Mutating a nanobody against a Flavobacteriaceae ATPase

The target is an ATPase from Flavobacteriaceae, possibly a single domain of it: MKRRHPLIIKEGKDTYRLGEFRGGLLLYDFEGILNYLEARGKMLFGSKFRIYPKNHTTLYKLSVYLIRDTRSCKRLGIDPDKGILLSGPKGCGKSCLIKLIRHLIPGQRFYELIPCHNIVFGFNCIGDHITRQYEDDRLYCFDNLGSEPMGNYAGDNRDVMGDILLIRNRLFRTHKVKCFATTRLTARDLEARYGHKVYKGMRELFNLITFNKGNRKKP

The starting binder is a nanobody, numbered sequentially along its chain: QVQLVETGGGLVQAGGSLRLSCAASGSTSGIIYMGWFRQAPGKEREFVATINVSAGITYYADSVKGRFTISRDNGKNMVYLQMHSLKPEDTAIYYCAAVVADPEDPYSYTKYWGQGTQVTVSS

Predicted complex (target, then binder):
Amino acid sequence: MKRRHPLIIKEGKDTYRLGEFRGGLLLYDFEGILNYLEARGKMLFGSKFRIYPKNHTTLYKLSVYLIRDTRSCKRLGIDPDKGILLSGPKGCGKSCLIKLIRHLIPGQRFYELIPCHNIVFGFNCIGDHITRQYEDDRLYCFDNLGSEPMGNYAGDNRDVMGDILLIRNRLFRTHKVKCFATTRLTARDLEARYGHKVYKGMRELFNLITFNKGNRKKP
Amino acid sequence: QVQLVETGGGLVQAGGSLRLSCAASGSTSGIIYMGWFRQAPGKEREFVATINVSAGITYYADSVKGRFTISRDNGKNMVYLQMHSLKPEDTAIYYCAAVVADPEDPYSYTKYWGQGTQVTVSS
């Protein structure tokens, strides 16, 4: 009977090592993690999916965060108790990456990925029934934050995601409920889009991690 | 174009249960929400429940929370409203609704409505 190693993942005939067990400790291997993520990404997003070397630093930060390597987090300026705001240009694979990295945490799919546009469309249809949903203790990842339009319900013009970010910041301060997001905007653009009060709350809520665009057409 | 067809309405005694169904057909790949609204005689149409199709998140009006459950059939464009502990105040025409992303403008959406199904709760 073949025994499973906790750091070994088998998918079909392929075997991936994520690290080793040494002296009673699980020691993760970043190159092994990259190999697994690329293989998984090809399975989920197509055979042309690649993890480009210029994004290895960003992926290292995310890996260290997810496994809760507190020494490395401290060295990198990452607070493991805050959420992640993944910033990068359009087409860089941010949404794919945020879906993919959940597989590093065994047995957990702990956040729901929701396009910000869809939240605003819901607000336009049922008003504050939408915004009140985000007062709960579920984990959300708001996709493409900052790209959404203003909401309008019964003549009430609203910065819907701005309001939700204030709600999530309050939940984080009072109950430590994390929140995640992706954005095409820089920190400066986010402050211009949402204003100082909301942006200050975002700095409390998120670790900002920048993802460089992967060019799928470059060999 | 999306077409919505409701079924399952009828007459039920107070305290009873009903299950409404809504089937979506046509250009359904852009549906982002499906749900239910209702309209009693002499009143404005009001929100009852909706589900975010991709994330499975559900939303309820306060008046039905805990008594009604919205759900979606996997692999089909079907939405259900399970109604329990029905009250005479729940008497209304129940309309299925869908919010559909515009295929030519991804920042725009269209709302579609069904014809409605009557729910009558007697004392």

All structures and binding effects here come from computer prediction, not from laboratory measurement.

Does proline in place of Val99, a CDR3 residue that grazes the target's Phe121 and Cys125, diminish predicted binding? Yes, greatly, and the starting design remains the running best. No reliable pose emerges. Proline restricts the backbone and lacks an amide hydrogen, so it may distort the base of the loop.

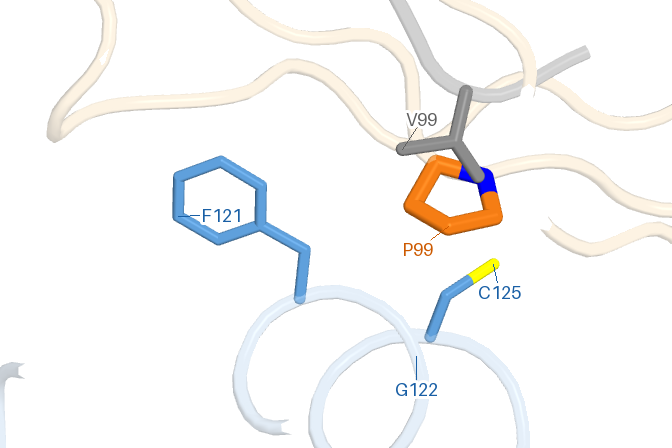
Proline in place of Val99 near the target's Phe121, Gly122 and Cys125, with the old side chain gray, the new one orange and target residues blue. Here and below, any dashes link polar atoms that lie close in one sampled model; some don't hold up in repeat predictions, and the text doesn't count them.

How would you rate lysine in place of Ala55 in CDR2, with glutamine in place of Ser108 in CDR3? The old residues lightly touch the target's Glu112 and Phe121, respectively. Very harmful, the prediction says. The binder finds no dependable placement. Both side chains grow and might crowd the interface, but neither can be blamed alone.

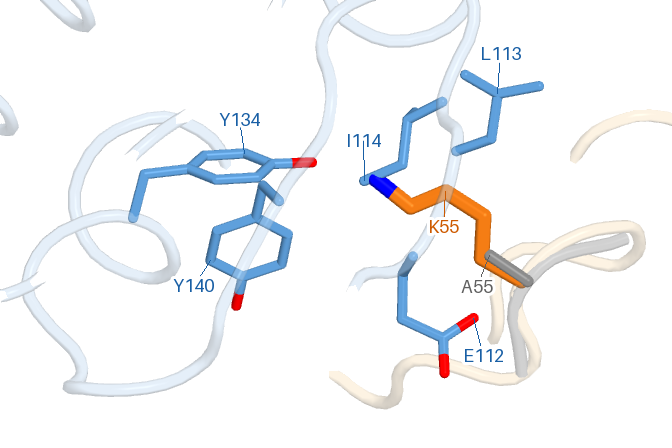
Lysine in place of Ala55, laid onto the earlier pose, near the target's Glu112, Leu113 and Ile114.

What would you expect from valine in place of Ala55, with isoleucine in place of Val99? The alanine just reaches the target's Glu112, and Val99 its Phe121 and Cys125. Expect stronger binding, probably; this becomes the running best. Val55 brushes the target's Glu112, Leu113 and Ile114, while Ile99 rests firmly against its Cys125. A little extra hydrocarbon plausibly fills gaps, though the two mutations' shares are unknown.

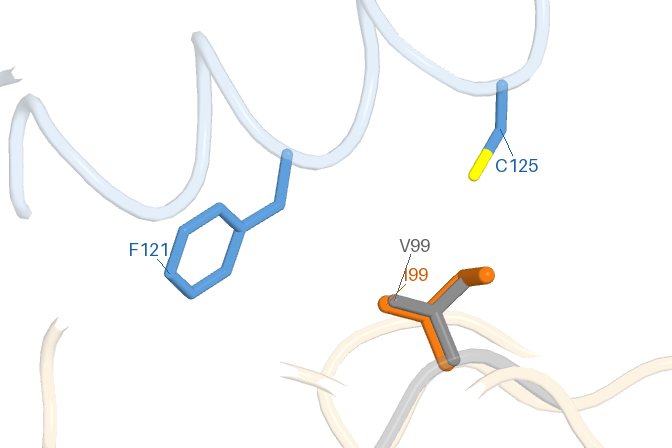
Isoleucine in place of Val99 near the target's Phe121 and Cys125.

Is predicted binding diminished by leucine in place of Tyr33 in CDR1, with glutamine in place of Thr58 in CDR2? The tyrosine lies against the target's Asn118 and Gly122 and hydrogen-bonds to the Asn118 backbone; the threonine skims its Gln133. Yes, sharply. Gln58 keeps that light contact, but Leu33 only grazes Gly122. Losing the tyrosine's packing and hydrogen bond is the likelier cause, although the pair is not separated.

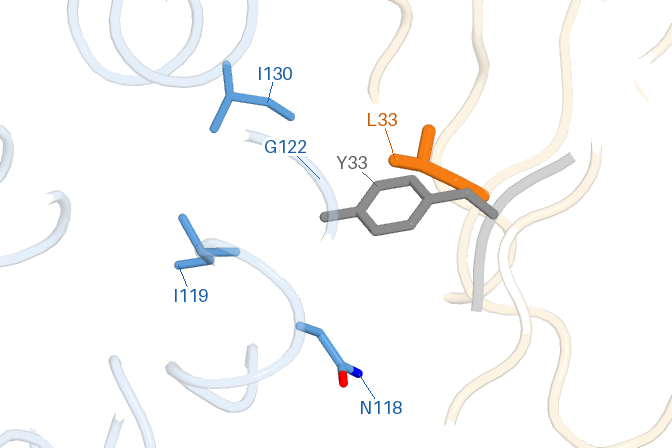
Leucine in place of Tyr33 near the target's Asn118, Gly122 and Ile130.

How does phenylalanine in place of Tyr107 rate, together with lysine in place of Ser108? In CDR3, the tyrosine presses on the target's His117 and Pro149, and the serine brushes its Phe121. Most likely neutral for predicted binding, so the running best stands. Phe107 keeps Pro149 but loses His117, Lys108 stays marginal, and the binder's Val55 settles against the target's Ile114. Small gains and losses may cancel.

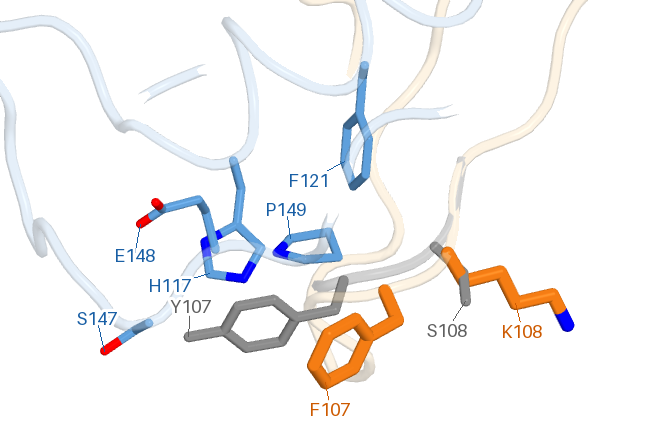
Phenylalanine in place of Tyr107 and lysine in place of Ser108 near the target's His117, Phe121 and Pro149.

What should happen with tryptophan in place of Tyr33, which meets the target's Asn118 and Gly122 and bonds to the Asn118 backbone? Expect much weaker binding. The model gives no trustworthy pose. Glycine lets a ring lie close to a helix, but the broader indole may not fit there, and it lacks tyrosine's hydroxyl.

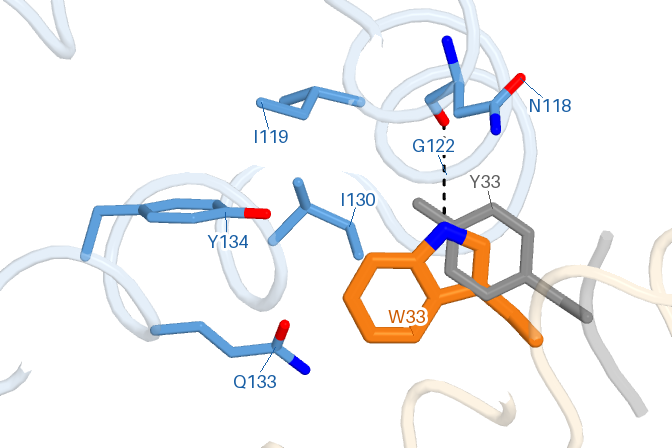
Tryptophan in place of Tyr33 near the target's Asn118, Gly122 and Ile130.

Does phenylalanine in place of Lys111, a CDR3 residue resting on the target's Cys125, diminish predicted binding? Yes, and it is not kept. Phe111 makes only glancing contact with Cys125. The binder's Ile57 trades the target's Gln133 for Ile114, and its Tyr59 trades Ile126 for Tyr134. The rigid ring may nudge the whole binder into a poorer fit.

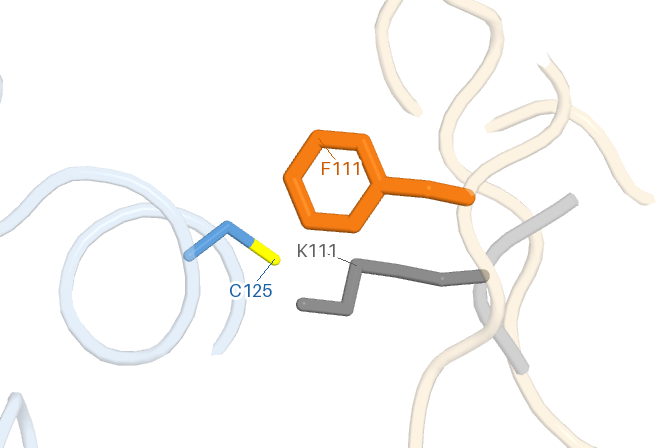
Phenylalanine in place of Lys111 near the target's Cys125.

How would you judge lysine in place of Val55, with leucine in place of Tyr109 in CDR3? The valine skims the target's Glu112, Leu113 and Ile114; the tyrosine leans on its Phe121 and Asn124. Very harmful, by prediction. No credible complex forms. Losing an aromatic partner for Phe121 could explain this, as could the long, charged lysine.

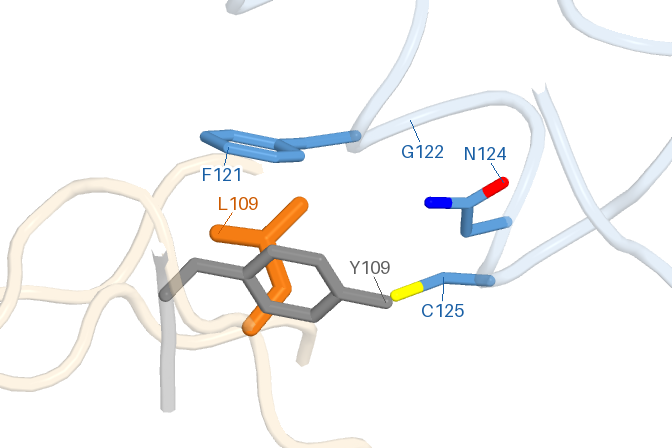
Leucine in place of Tyr109 near the target's Phe121, Asn124 and Cys125.

What would you expect from phenylalanine in place of Tyr33, with tyrosine in place of Lys111? Tyr33 holds the target's Asn118 and Gly122, and Lys111 its Cys125. Expect far weaker binding, with no convincing pose. Position 33 loses only its hydroxyl, which hints that this group matters, but a ring at 111 has already been unfavorable on its own.

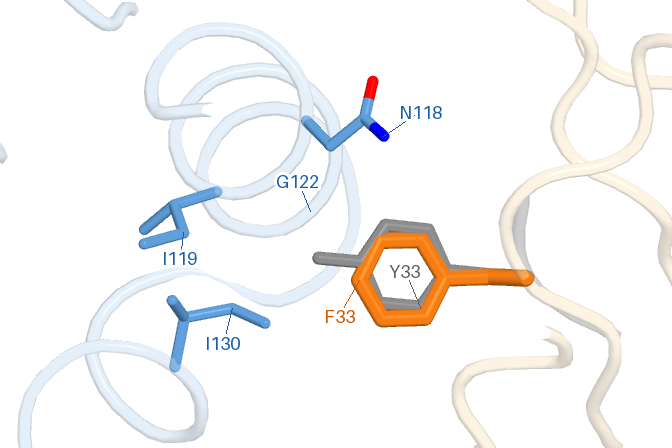
Phenylalanine in place of Tyr33, laid onto the earlier pose, near the target's Asn118, Gly122 and Ile130.

Is predicted binding diminished by asparagine in place of Ile32 in CDR1, with tryptophan in place of Tyr109? The isoleucine sits against the target's Asn118 and Phe121, the tyrosine against its Phe121 and Asn124. Yes, severely. Both new residues retain only Phe121, and the binder's Tyr59 leaves the target's Ile126. Either a polar amide or an oversized ring might spoil the fit around Phe121.

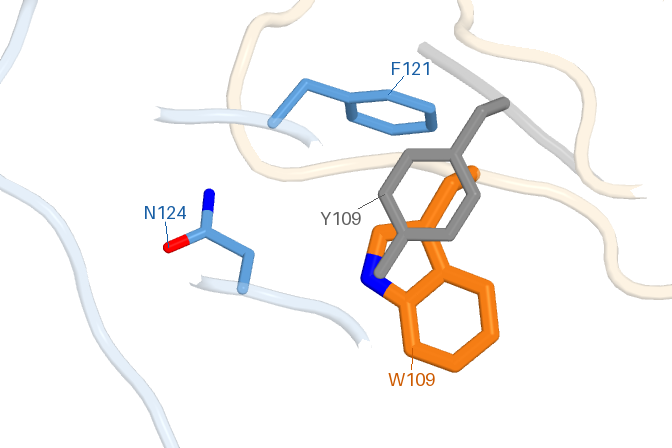
Tryptophan in place of Tyr109, with the old binder laid onto the new pose, near the target's Phe121 and Asn124.

How would you rate valine in place of Ile32, with isoleucine in place of Tyr107? Ile32 contacts the target's Asn118 and Phe121, and Tyr107 its His117 and Pro149. The prediction is strongly unfavorable. Val32 loses Phe121 and Ile107 loses His117. Since the variant with Phe107 gave up His117 without net harm, shortening Ile32 is a reasonable but unproven suspect.

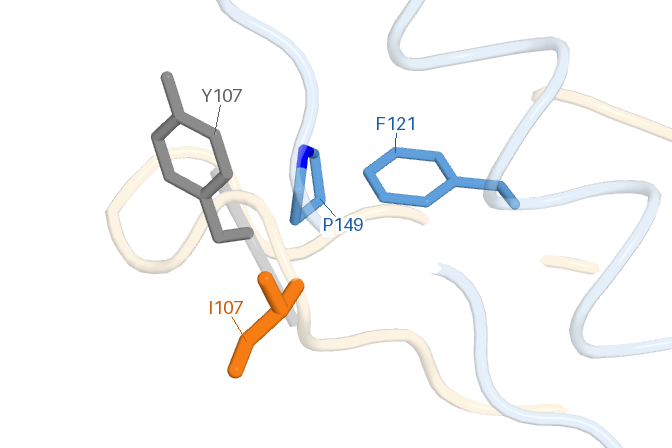
Isoleucine in place of Tyr107, with the old binder laid onto the new pose, near the target's Phe121 and Pro149.

What should follow from isoleucine in place of Tyr59, a CDR2 residue lying on the target's Ile126, Ile130 and Gln133? Expect stronger binding; this is the new running best. Ile59 nestles against the target's Ile126, His129 and Gln133, while the binder's Val55 gains the target's Ile114 and its Ile57 gains Arg138. A compact, branched side chain probably suits this partly hydrophobic helix face and lets CDR2 settle closer.

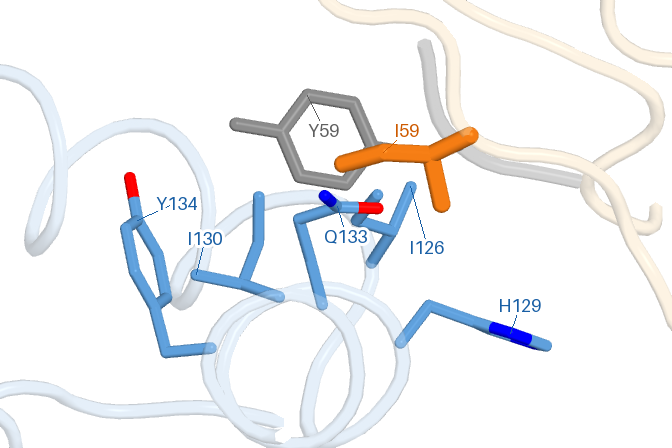
Isoleucine in place of Tyr59 near the target's Ile126, His129, Ile130 and Gln133.

Does lysine in place of Thr50, a CDR2 residue just within reach of the target's Ile126, diminish predicted binding? Yes, drastically. No reliable arrangement is found. The binder's Phe37, Phe47 and Ile59 surround Ile126, so lysine probably forces bulk and charge into a tight, oily spot.

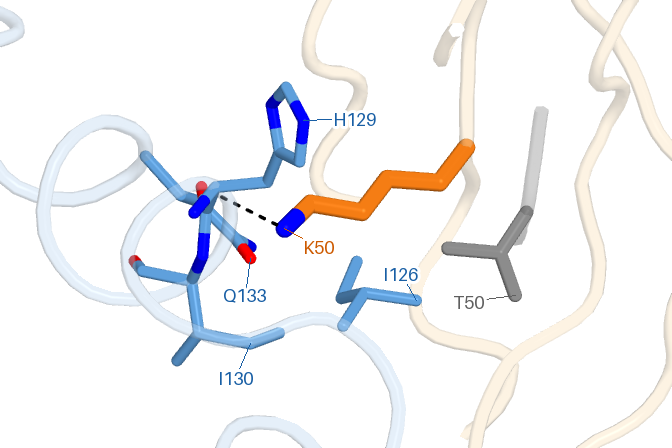
Lysine in place of Thr50 near the target's Ile126, His129 and Ile130.

How does asparagine in place of Tyr107 rate, together with valine in place of Lys111? The tyrosine now touches the target's Pro149 and hydrogen-bonds to its Ser147 backbone; the lysine rests on its Cys125. Most likely beneficial for predicted binding, and both mutations join the running best. Asn107 keeps Pro149 and hydrogen-bonds to the target's His117, Val111 only brushes Cys125, and the binder's Ile59 gains the target's Ile130. The new bond may help, but neither mutation is tested alone.

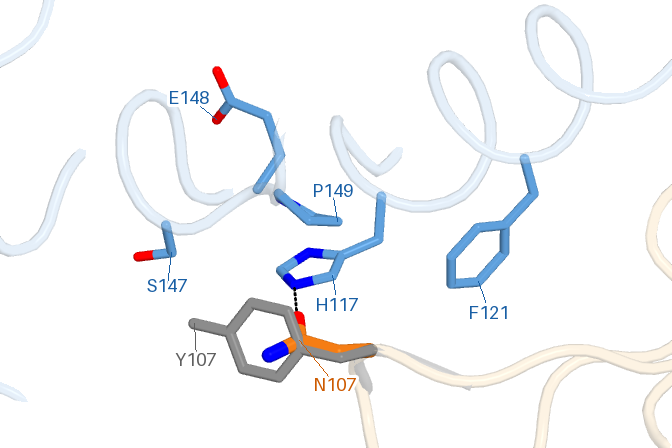
Asparagine in place of Tyr107 near the target's His117, Ser147 and Pro149.

What would you expect from tyrosine in place of Ile59, with arginine in place of Val111? The isoleucine spans the target's Ile126, His129, Ile130 and Gln133; the valine grazes its Cys125. Expect weaker binding, so the running best holds. Arg111 and the binder's Tyr109 press on Cys125, and its Tyr33 regains a bond to the target's Asn118 backbone. However, Tyr59 loses His129, and the binder's Val55 and Ile57 lose the target's Glu112 and Arg138, respectively. Undoing the helpful mutation at 59 plausibly contributes.

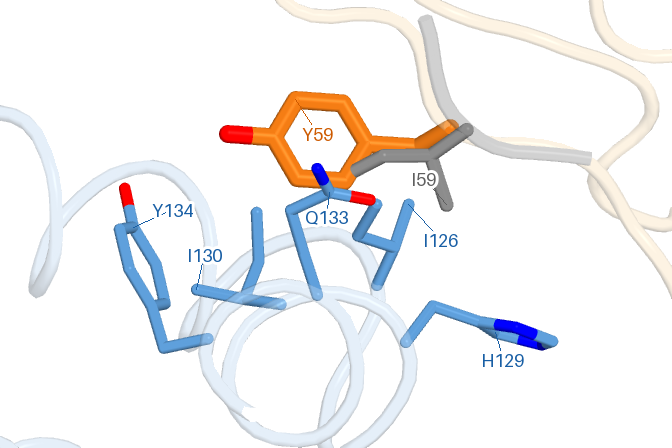
Tyrosine in place of Ile59 near the target's Ile126, His129, Ile130 and Gln133.

Is predicted binding diminished by arginine in place of Val55, with tyrosine in place of Ile57? In CDR2, the valine meets the target's Glu112, and the isoleucine its Gln133, Arg138 and Tyr140. Yes, by a wide margin. Arg55 forms a salt bridge with Glu112 and reaches the target's Ile114, and the binder's Tyr33 bonds to the target's Asn118 backbone. Yet Tyr57 loses Tyr140, and the binder's Ile59 loses the target's Ile130. The added bulk may unseat CDR2, costing more than the salt bridge returns.

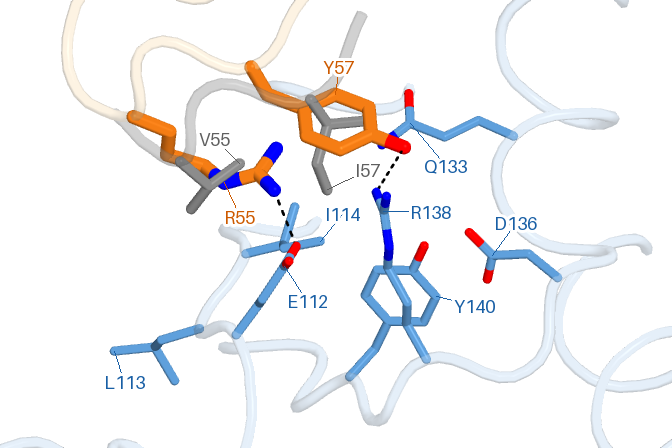
Arginine in place of Val55 and tyrosine in place of Ile57 near the target's Glu112, Ile114, Arg138 and Tyr140.

The best design overall carries Val55, Ile59, Ile99, Asn107 and Val111. It is predicted to bind far better than the starting nanobody, with a confidently modelled interface: QVQLVETGGGLVQAGGSLRLSCAASGSTSGIIYMGWFRQAPGKEREFVATINVSVGITIYADSVKGRFTISRDNGKNMVYLQMHSLKPEDTAIYYCAAIVADPEDPNSYTVYWGQGTQVTVSS

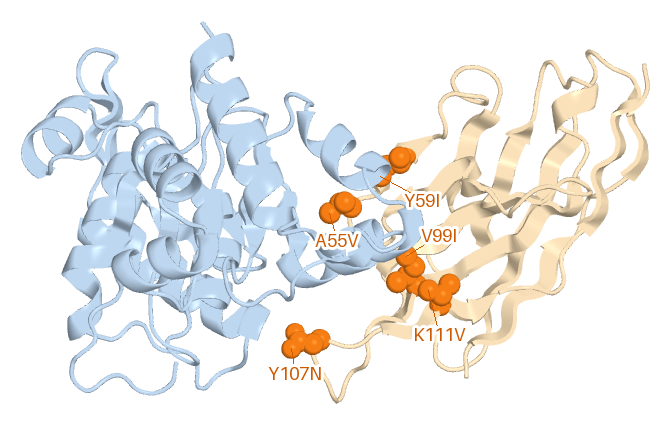
The final complex, with the target pale blue, the binder pale orange and side chains that differ from the start as orange spheres.

The predictions favor close, mostly hydrophobic packing along the target's helical surface from His117 to Gln133. The binder's framework Phe37 and Phe47 cover the target's Ile126, joined by Ile59, whose advantage over tyrosine is the best isolated gain. The binder's Ile32 and Tyr109 flank the target's Phe121, and its Ile99 meets Cys125. Tyrosine is favored at binder position 33, over the target's Gly122, even though its bond to Asn118 is absent from the final model. Modest branched side chains suit binder positions 55, 57 and 111.

The favored polar contacts pair the binder's Asn107 with the target's His117, its Tyr109 with Asn124, and its Asp62 with Arg132 in a salt bridge. The predictions argue against proline at binder position 99, lysine at 50, tryptophan at 33 and phenylalanine at 111. On the weaker evidence of paired mutations, they also discourage long, positively charged residues at 55 and replacing Ile32, Ile57 or Tyr109.